# Minibinder mutations against a MarR family regulator

The target is a MarR family winged helix-turn-helix transcriptional regulator from Gaiella sp.

Target sequence: MTDQASAQSVFGRLLHAHGTLMRAVEARLRAEHGLSANDFETLLHLSRDAQGEMRRIDLAARLRLTPSGVTRLLDGLEEAGLTGRRNCPADARVTYSVLTSSGREMLQKASCTHAAVCEELIGSHLSPAELDDLLGLLARLPGGDEFDAGCCHGGADTTT

Starting minibinder sequence: MDKEEAIKMTFEMIEAVKAGDKKKLFKKMDEFEEKYEGYYEELNPLFDYLYDAYKNGSGADDDEAIKKLEEIL

Folding the sequences together gives this model.
């Protein structure tokens, strides 16, 4: 008798694994840096821009947050000194969120925390060959070939 | 949400900005979103304006806020 793998079983396993990983990442980021997962993702998105800037409406779309949600998020980051604001001189209706030097430093530290959680929850359980196999399988799924390169070793602007 | 209710709620947000009351502003933004039946991203120009007015301490211009509201009604 063969085991029957199904797409439904895979979905369930991915959902549970994702939930566990996200709770661990959130808990660790909060404990070590006082950051939510959305805070961390915001710093990452800003760091990928060559100027370290993004319009607030674009951040809302990336984070899939409501307008009030992104407003609260950015207010918290500005109060912590991790982002700032810059108005377009030619069009006062355009305001950018800007990654500060403190925000870049925090992103580097938070990326190291994130990497440590990934090693603890994934890397310690799978061999390098198994990681390769899993990445290959995931890359065949919709959205599975996207990933966010964090940077524990050099800077927030590392890209894939 | 009908036009008269949307205008009333927008003035409530303007008053929160004028009072420097961030907590009330965010609460009113939540209430507006709960009743808004269109796509949420349409609210960004209005909410960005009101938040910027709060942060700059300049107070919200009634006419400018209503103008942004009318673009989405």
């Amino acid at each position: 008798m063969t085991d029957q793998a199904s797409a439904q079983s895979v979905f369930g396993r991915l959902l549970h694994a994702h939930g566990t990983l996200m709770r661990a990442v959130e808990a660790r980021l909060r404990a070590e840096h006082g950051l939510s997962a959305n805070d961390f993702e915001t710093l990452l998105h800003l760091s990928r821009d060559a100027q370290g800037e993004m319009r607030r409406i674009d951040l809302a779309a990336r984070l899939r947050l409501t307008p009030s949600g992104v407003t609260r998020l950015l207010d918290g980051l500005e109060e912590a000194g991790l982002t700032g604001r810059r108005n377009c001189p030619a069009d006062a209706r355009v305001t950018y969120s800007v990654l500060t030097s403190s925000g870049r430093e925090m992103l580097q530290k938070a990326s190291c925390t994130h990497a440590a959680v990934c090693e603890e929850l994934i890397g310690s359980h799978l061999s390098p060959a198994e990681l390769d196999d899993l990445l290959g399988l995931l890359a065949r799924l919709p959205g599975g070939d996207e990933f966010d390169a964090g940077c524990c070793h050099g800077g927030a602007d590392t890209t894939t | 949400m009908d036009k008269e209710e949307a205008i009333k709620m927008t003035f409530e947000m303007i008053e929160a900005v004028k009072a420097g009351d961030k907590k009330k502003l965010f609460k009113k933004m939540d209430e507006f979103e709960e009743k808004y039946e269109g796509y949420y991203e349409e609210l960004n120009p209005l909410f960005d304006y009101l938040y910027d007015a709060y942060k700059n301490g300049s107070g919200a211009d009634d006419d400018e806020a209503i103008k942004k509201l009318e673009e989405i009604l």

All structures and binding outcomes described here came from computation, and none was measured.

## Binder helices 2 and 3 along the target's T66–E79 stretch

The first mutant, K55→R in binder helix 3, was predicted to be neutral. The lysine had only grazed target D75, E78 and R85. The arginine formed a salt bridge with E78 and packed against R85, and binder D48 gained a salt bridge with target R56. However, the arginine also put its positive charge close to that of R85, and this repulsion may have offset the gains. The starting sequence remained the working design.

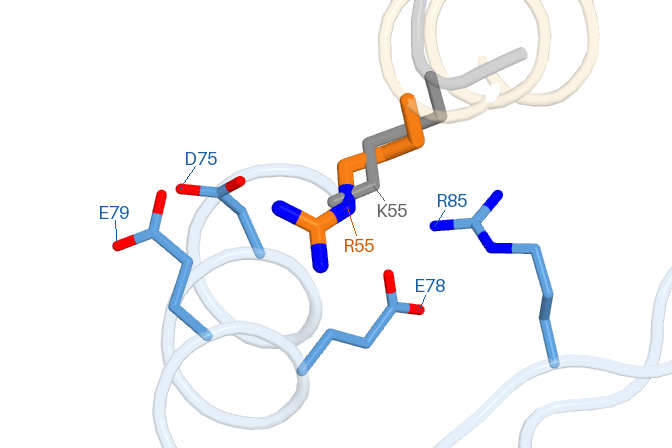
K55→R near target D75, E78, E79 and R85, with the old side chain in gray, the new one in orange and target residues in blue. In every panel, a dashed line is a polar contact in that particular model; the text follows the consensus of the predictions, so the two can differ.

E33→L, in helix 2, was predicted to be strongly deleterious. The glutamate had hydrogen-bonded to target T66 and S68, including the S68 backbone. A leucine side chain cannot make such bonds, and the mutant could not be placed on the target with confidence. This polar spot probably needs a hydrogen-bond acceptor, so E33 stayed.

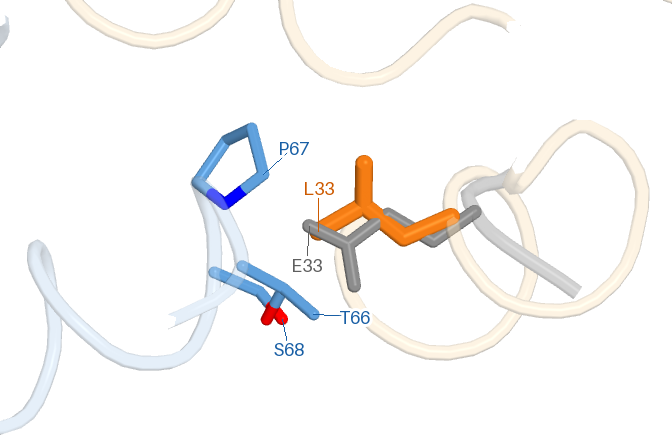
E33→L, overlaid on the earlier design's pose, with target T66, P67 and S68.

The helix 3 mutant Y51→R was expected to be a weaker binder. The tyrosine had packed against target R56, T71 and D75 while hydrogen-bonding to D75. Arginine could in principle pair with that aspartate, but it lacks the aromatic ring and would bring a positive charge toward R56. No reliable binding mode emerged, so these explanations remained inferences, and the tyrosine was retained.

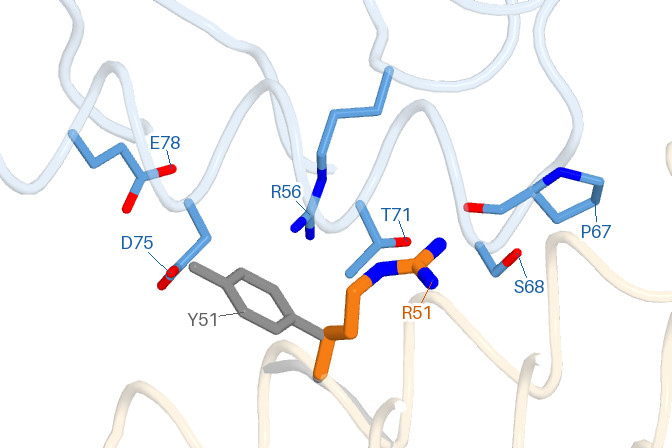
Y51→R, superimposed on the earlier pose, among target residues including R56, T71 and D75.

## Helix 3 beside target R56 and I57

D48→E was predicted to be beneficial. The aspartate had hardly reached target R56, whereas the glutamate, one carbon longer, packed against it and formed a salt bridge with target R55. Binder Y40 lost its packing on target P67. The extra length plausibly brought the same negative charge within better reach of this basic patch. This mutant became the working design.

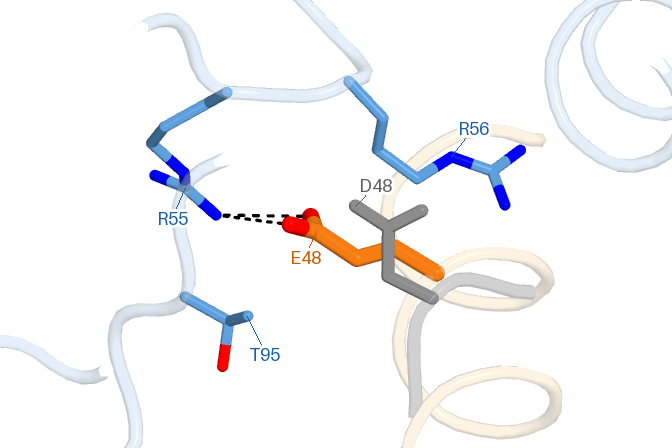
D48→E beside target R55, R56 and T95.

Together, N44→I, E48→K, D52→G and N56→S were expected to reduce affinity sharply, and the complex they gave was too uncertain to interpret. In the working design, N44 had packed on target I57 and P67, E48 had paired with target R55, and D52 and N56 had met target R85 through a salt bridge and a hydrogen bond, respectively. The mutant reversed one negative charge and removed another opposite these arginines, and glycine tends to destabilize helices. No single mutation could be blamed, and all were discarded.

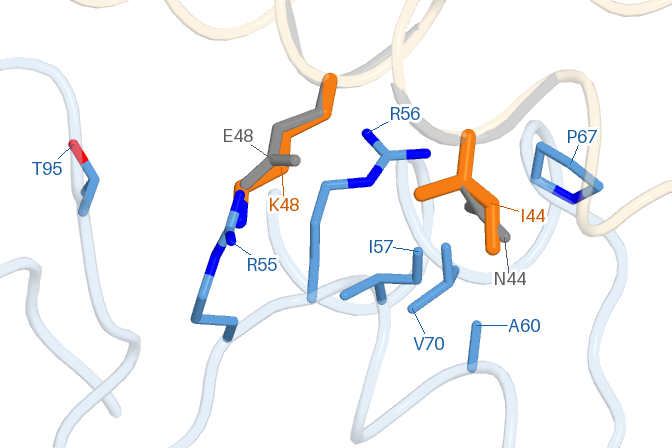
N44→I and E48→K, placed on the earlier pose, near target R55, R56, I57 and P67.

N44→Q was predicted to be harmful. Glutamine packed on target I57 and P67 just as asparagine had, but contacts shifted elsewhere. Binder Y40 regained target P67, and binder K55 formed a salt bridge with target D75. Meanwhile, binder M29 lost target T71, L43 lost P67, and E48 lost its bridge to target R55. The longer amide may have altered how the binder sat, and it was not kept.

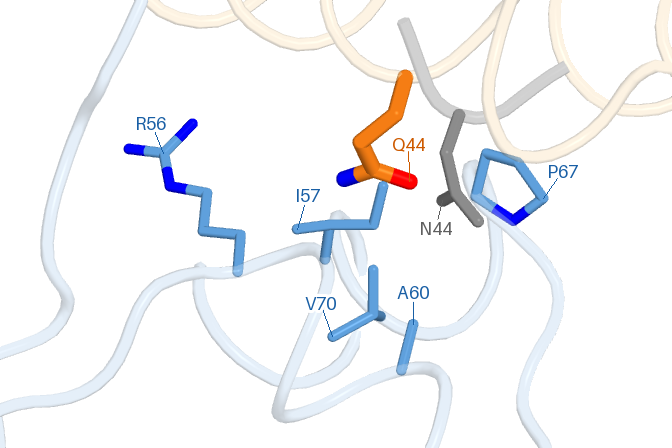
N44→Q with target R56, I57, A60, P67 and V70.

## Helix 2 and its neighbors near target S68 and R72

Reversing a charge in helix 2 with K27→E was predicted to be harmless. An acid near target R72 might have paired with it, but the glutamate, like the lysine, only brushed that residue. The bridge between binder E48 and target R55 also disappeared, which suggested that this pair was not essential. The working design kept K27.

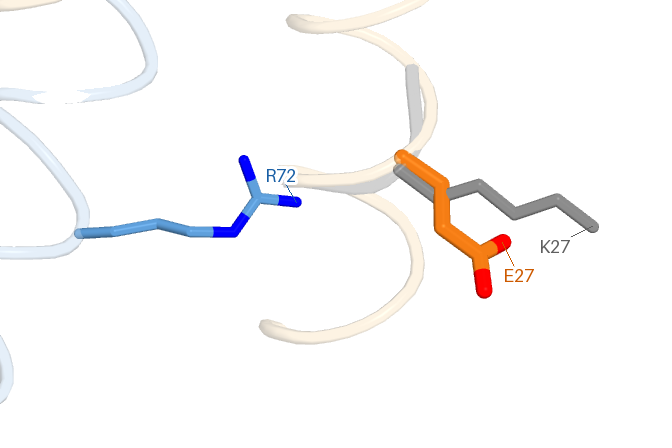
K27→E next to target R72.

A mutant combining K27→L, E33→N, Y40→L and E48→Q was expected to be a far weaker binder, and it had no dependable placement on the target. K27 had been marginal, but E33 had hydrogen-bonded to target T66 and S68, Y40 had packed on T66, and E48 had engaged target R55 and R56. Shortening and neutralizing E33 was a plausible cause, given the leucine result at that position. Loss of the Y40 ring or the E48 charge could also have contributed. The set was dropped.

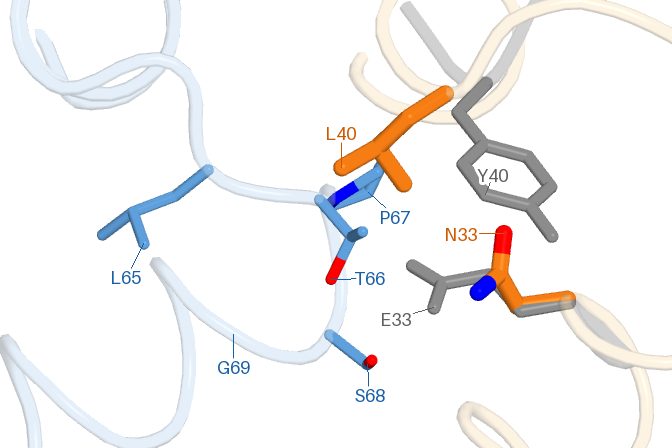
E33→N and Y40→L, overlaid on the earlier pose, beside the target segment from L65 to G69.

K27→R was expected to leave affinity about the same. The arginine stayed at the fringe of target R72, as the lysine had. Since either charge was tolerated, position 27 appeared to contribute little to the interface, and the working design was unchanged.

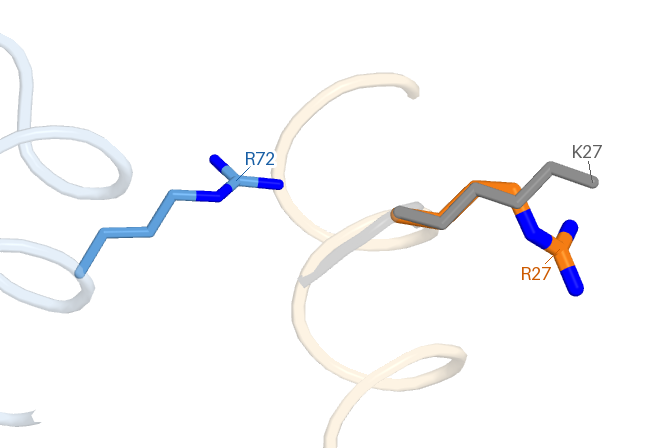
K27→R alongside target R72.

## The patch around target I57 and P67

N44→H was expected to enhance affinity. Histidine packed on the same target residues as asparagine, I57 and P67. Binder Y40 recovered its contact with P67, while E48 lost its bridge to target R55. A compact, flat ring may suit this nonpolar surface better than either amide did. The changes in Y40 and E48 could not explain the result alone, because both had also occurred with glutamine. H44 joined E48 in the working design.

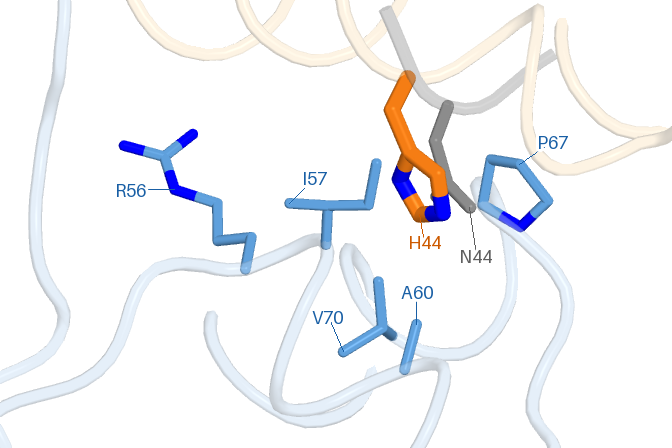
N44→H facing target I57 and P67, with R56, A60 and V70 also drawn.

Enlarging the ring with H44→Y was predicted to be deleterious. Tyrosine kept the contacts with target I57 and P67 and extended to target A60 and V70, while binder E41 began to pack on I57. Those added contacts did not account for the outcome. One reading, consistent with the glutamine mutant, was that this site disfavors side chains with a longer reach. The histidine stayed.

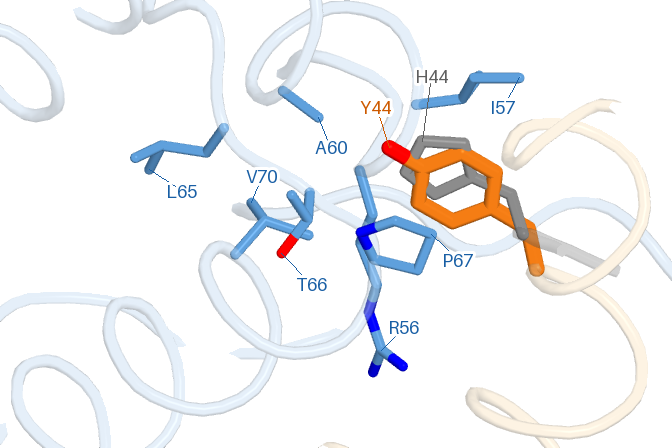
H44→Y among target residues including I57, A60, P67 and V70.

## Across the interface, from target P67 to R85

The combination of K22→P, F47→A, K55→A and E64→Q was predicted to be very harmful, leaving no trustworthy model of the complex. K22 had formed salt bridges with target D75 and E79, F47 had packed on target P67 and S68, and K55 had rested against target R85. E64 had made no lasting contact. Proline removed a well-matched charge and could have disrupted helix 2, while the alanines took away packing surface. These effects could not be separated, and none of the mutations was carried forward.

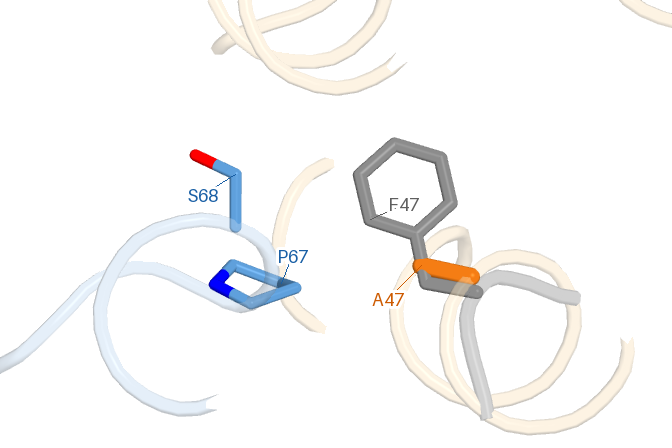
F47→A, superimposed on the earlier pose, opposite target P67 and S68.

With K55→N, the design was expected to be a weaker binder. Asparagine still packed on target R85, so the direct contacts offered no clear explanation. Lysine and arginine had performed alike here, which suggested that a long, positive side chain suits the nearby acids, target D75 and E78. The working design retained its lysine.

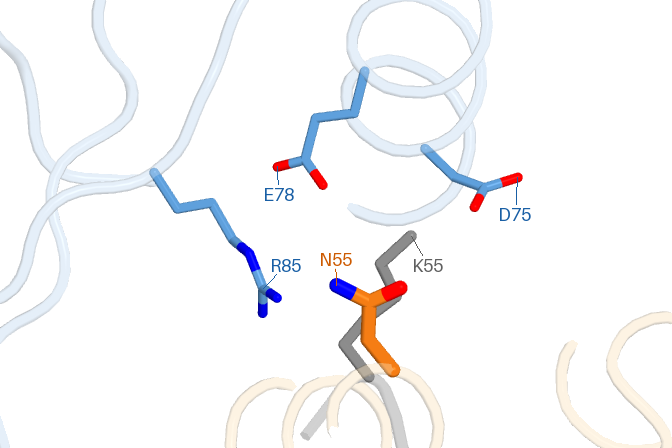
K55→N with target D75, E78 and R85.

E64→D, in binder helix 4, was predicted to be neutral. Neither acid held a persistent contact with the target, so shortening the side chain presumably had little to disturb. E64 was left in place.

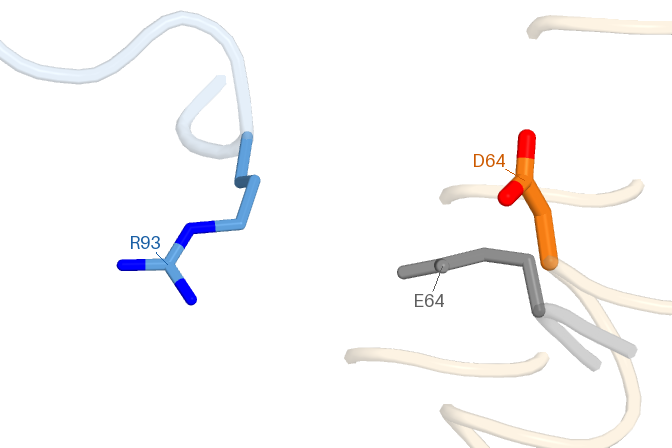
E64→D with target R93.

K27→L, D30→S, L43→N and E48→D together were predicted to be highly deleterious, and the binder's position could not be modelled confidently. K27 had been peripheral, but D30 had formed a salt bridge with target R72 and a hydrogen bond with target S68. L43 had packed on target P67, and E48 on target R56. The mutant removed a complementary charge, made a nonpolar contact polar and undid the earlier lengthening at position 48. Any of these might have mattered, and the whole set was rejected.

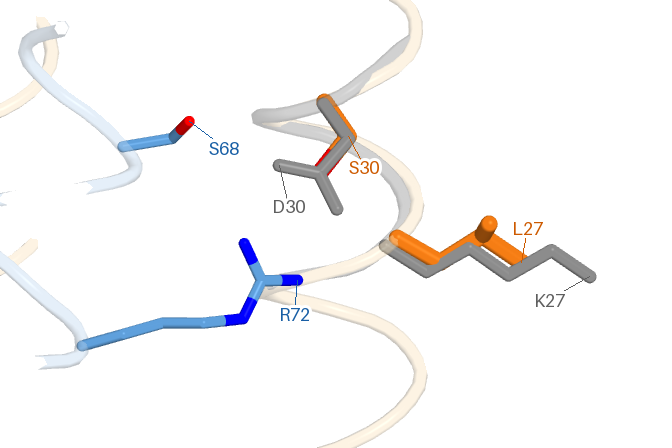
D30→S and K27→L, placed on the earlier pose, near target S68 and R72.

The mutant carrying D30→E, F47→L, K55→R and N56→D was expected to be a stronger binder. E30 preserved the salt bridge with target R72 but gave up the hydrogen bond to target S68. L47 only skimmed target P67 and S68, where phenylalanine had packed. Binder R55 again paired with target E78 while lying against the like-charged R85, and binder D56 replaced a hydrogen bond to R85 with a salt bridge.

Elsewhere, binder E48 gained a salt bridge with target R56, and E41 packed on target I57. Binder F26 lost a backbone hydrogen bond with target R72, and L43 lost its packing on P67. Better charge pairing may have outweighed these losses, with D56 perhaps easing the repulsion between binder R55 and target R85. K55→R alone had been predicted to be neutral in the starting design, and the other mutations were never isolated, so the credit belonged to the group. The set was adopted into the working design.

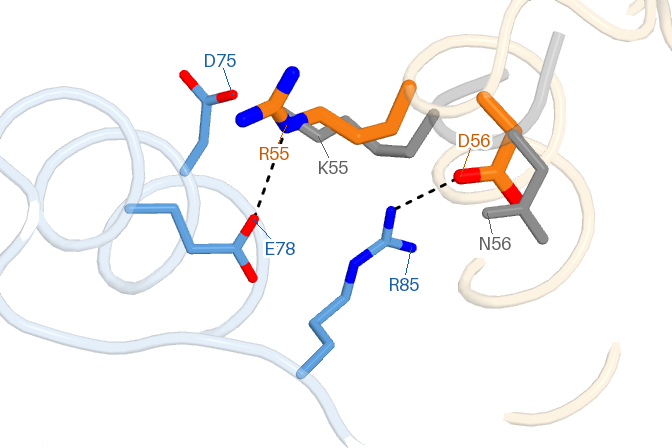
K55→R and N56→D beside target D75, E78 and R85.

## What the target wants from a binder

The best design overall carried D30→E, N44→H, F47→L, D48→E, K55→R and N56→D. It had a confidently modelled interface and was expected to be a much stronger binder than the starting design.

Final minibinder sequence: MDKEEAIKMTFEMIEAVKAGDKKKLFKKMEEFEEKYEGYYEELHPLLEYLYDAYRDGSGADDDEAIKKLEEIL

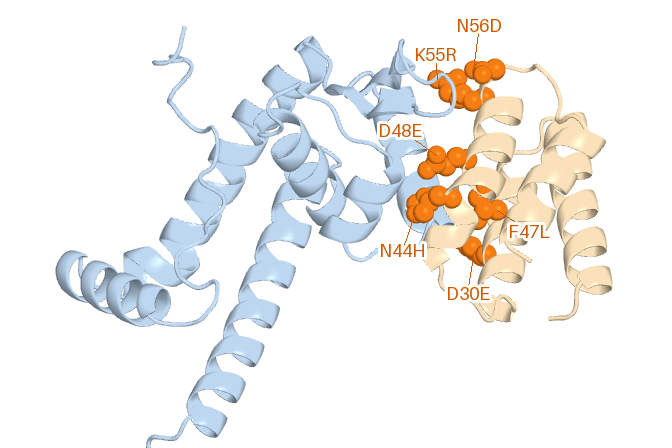
The whole final complex, with the target in pale blue, the binder in pale orange and the side chains that differ from the start as orange spheres.

The predictions favored charges on binder helices 2 and 3 that complemented the target. In the best design, acids at binder positions 30, 48, 52 and 56 met target R72, R56 and R85, with glutamate preferred to aspartate at 48. Binder K22 met target D75 and E79, and position 55, near target E78, suited lysine or arginine. Positions 22, 30, 52 and 56 were changed only in groups, so their individual importance remained uncertain.

Single mutations supported a hydrogen-bonding glutamate at binder position 33 for target T66 and S68, a tyrosine at 51 for target T71 and D75, and a compact histidine at 44 for target I57 and P67. Binder F26, M29 and Y40 supplied further packing, while positions 27 and 64 tolerated the single changes tried. The predictions argued against leucine at 33, arginine at 51, glutamine or tyrosine at 44, asparagine at 55, and combinations that stripped away established charge pairs and packing.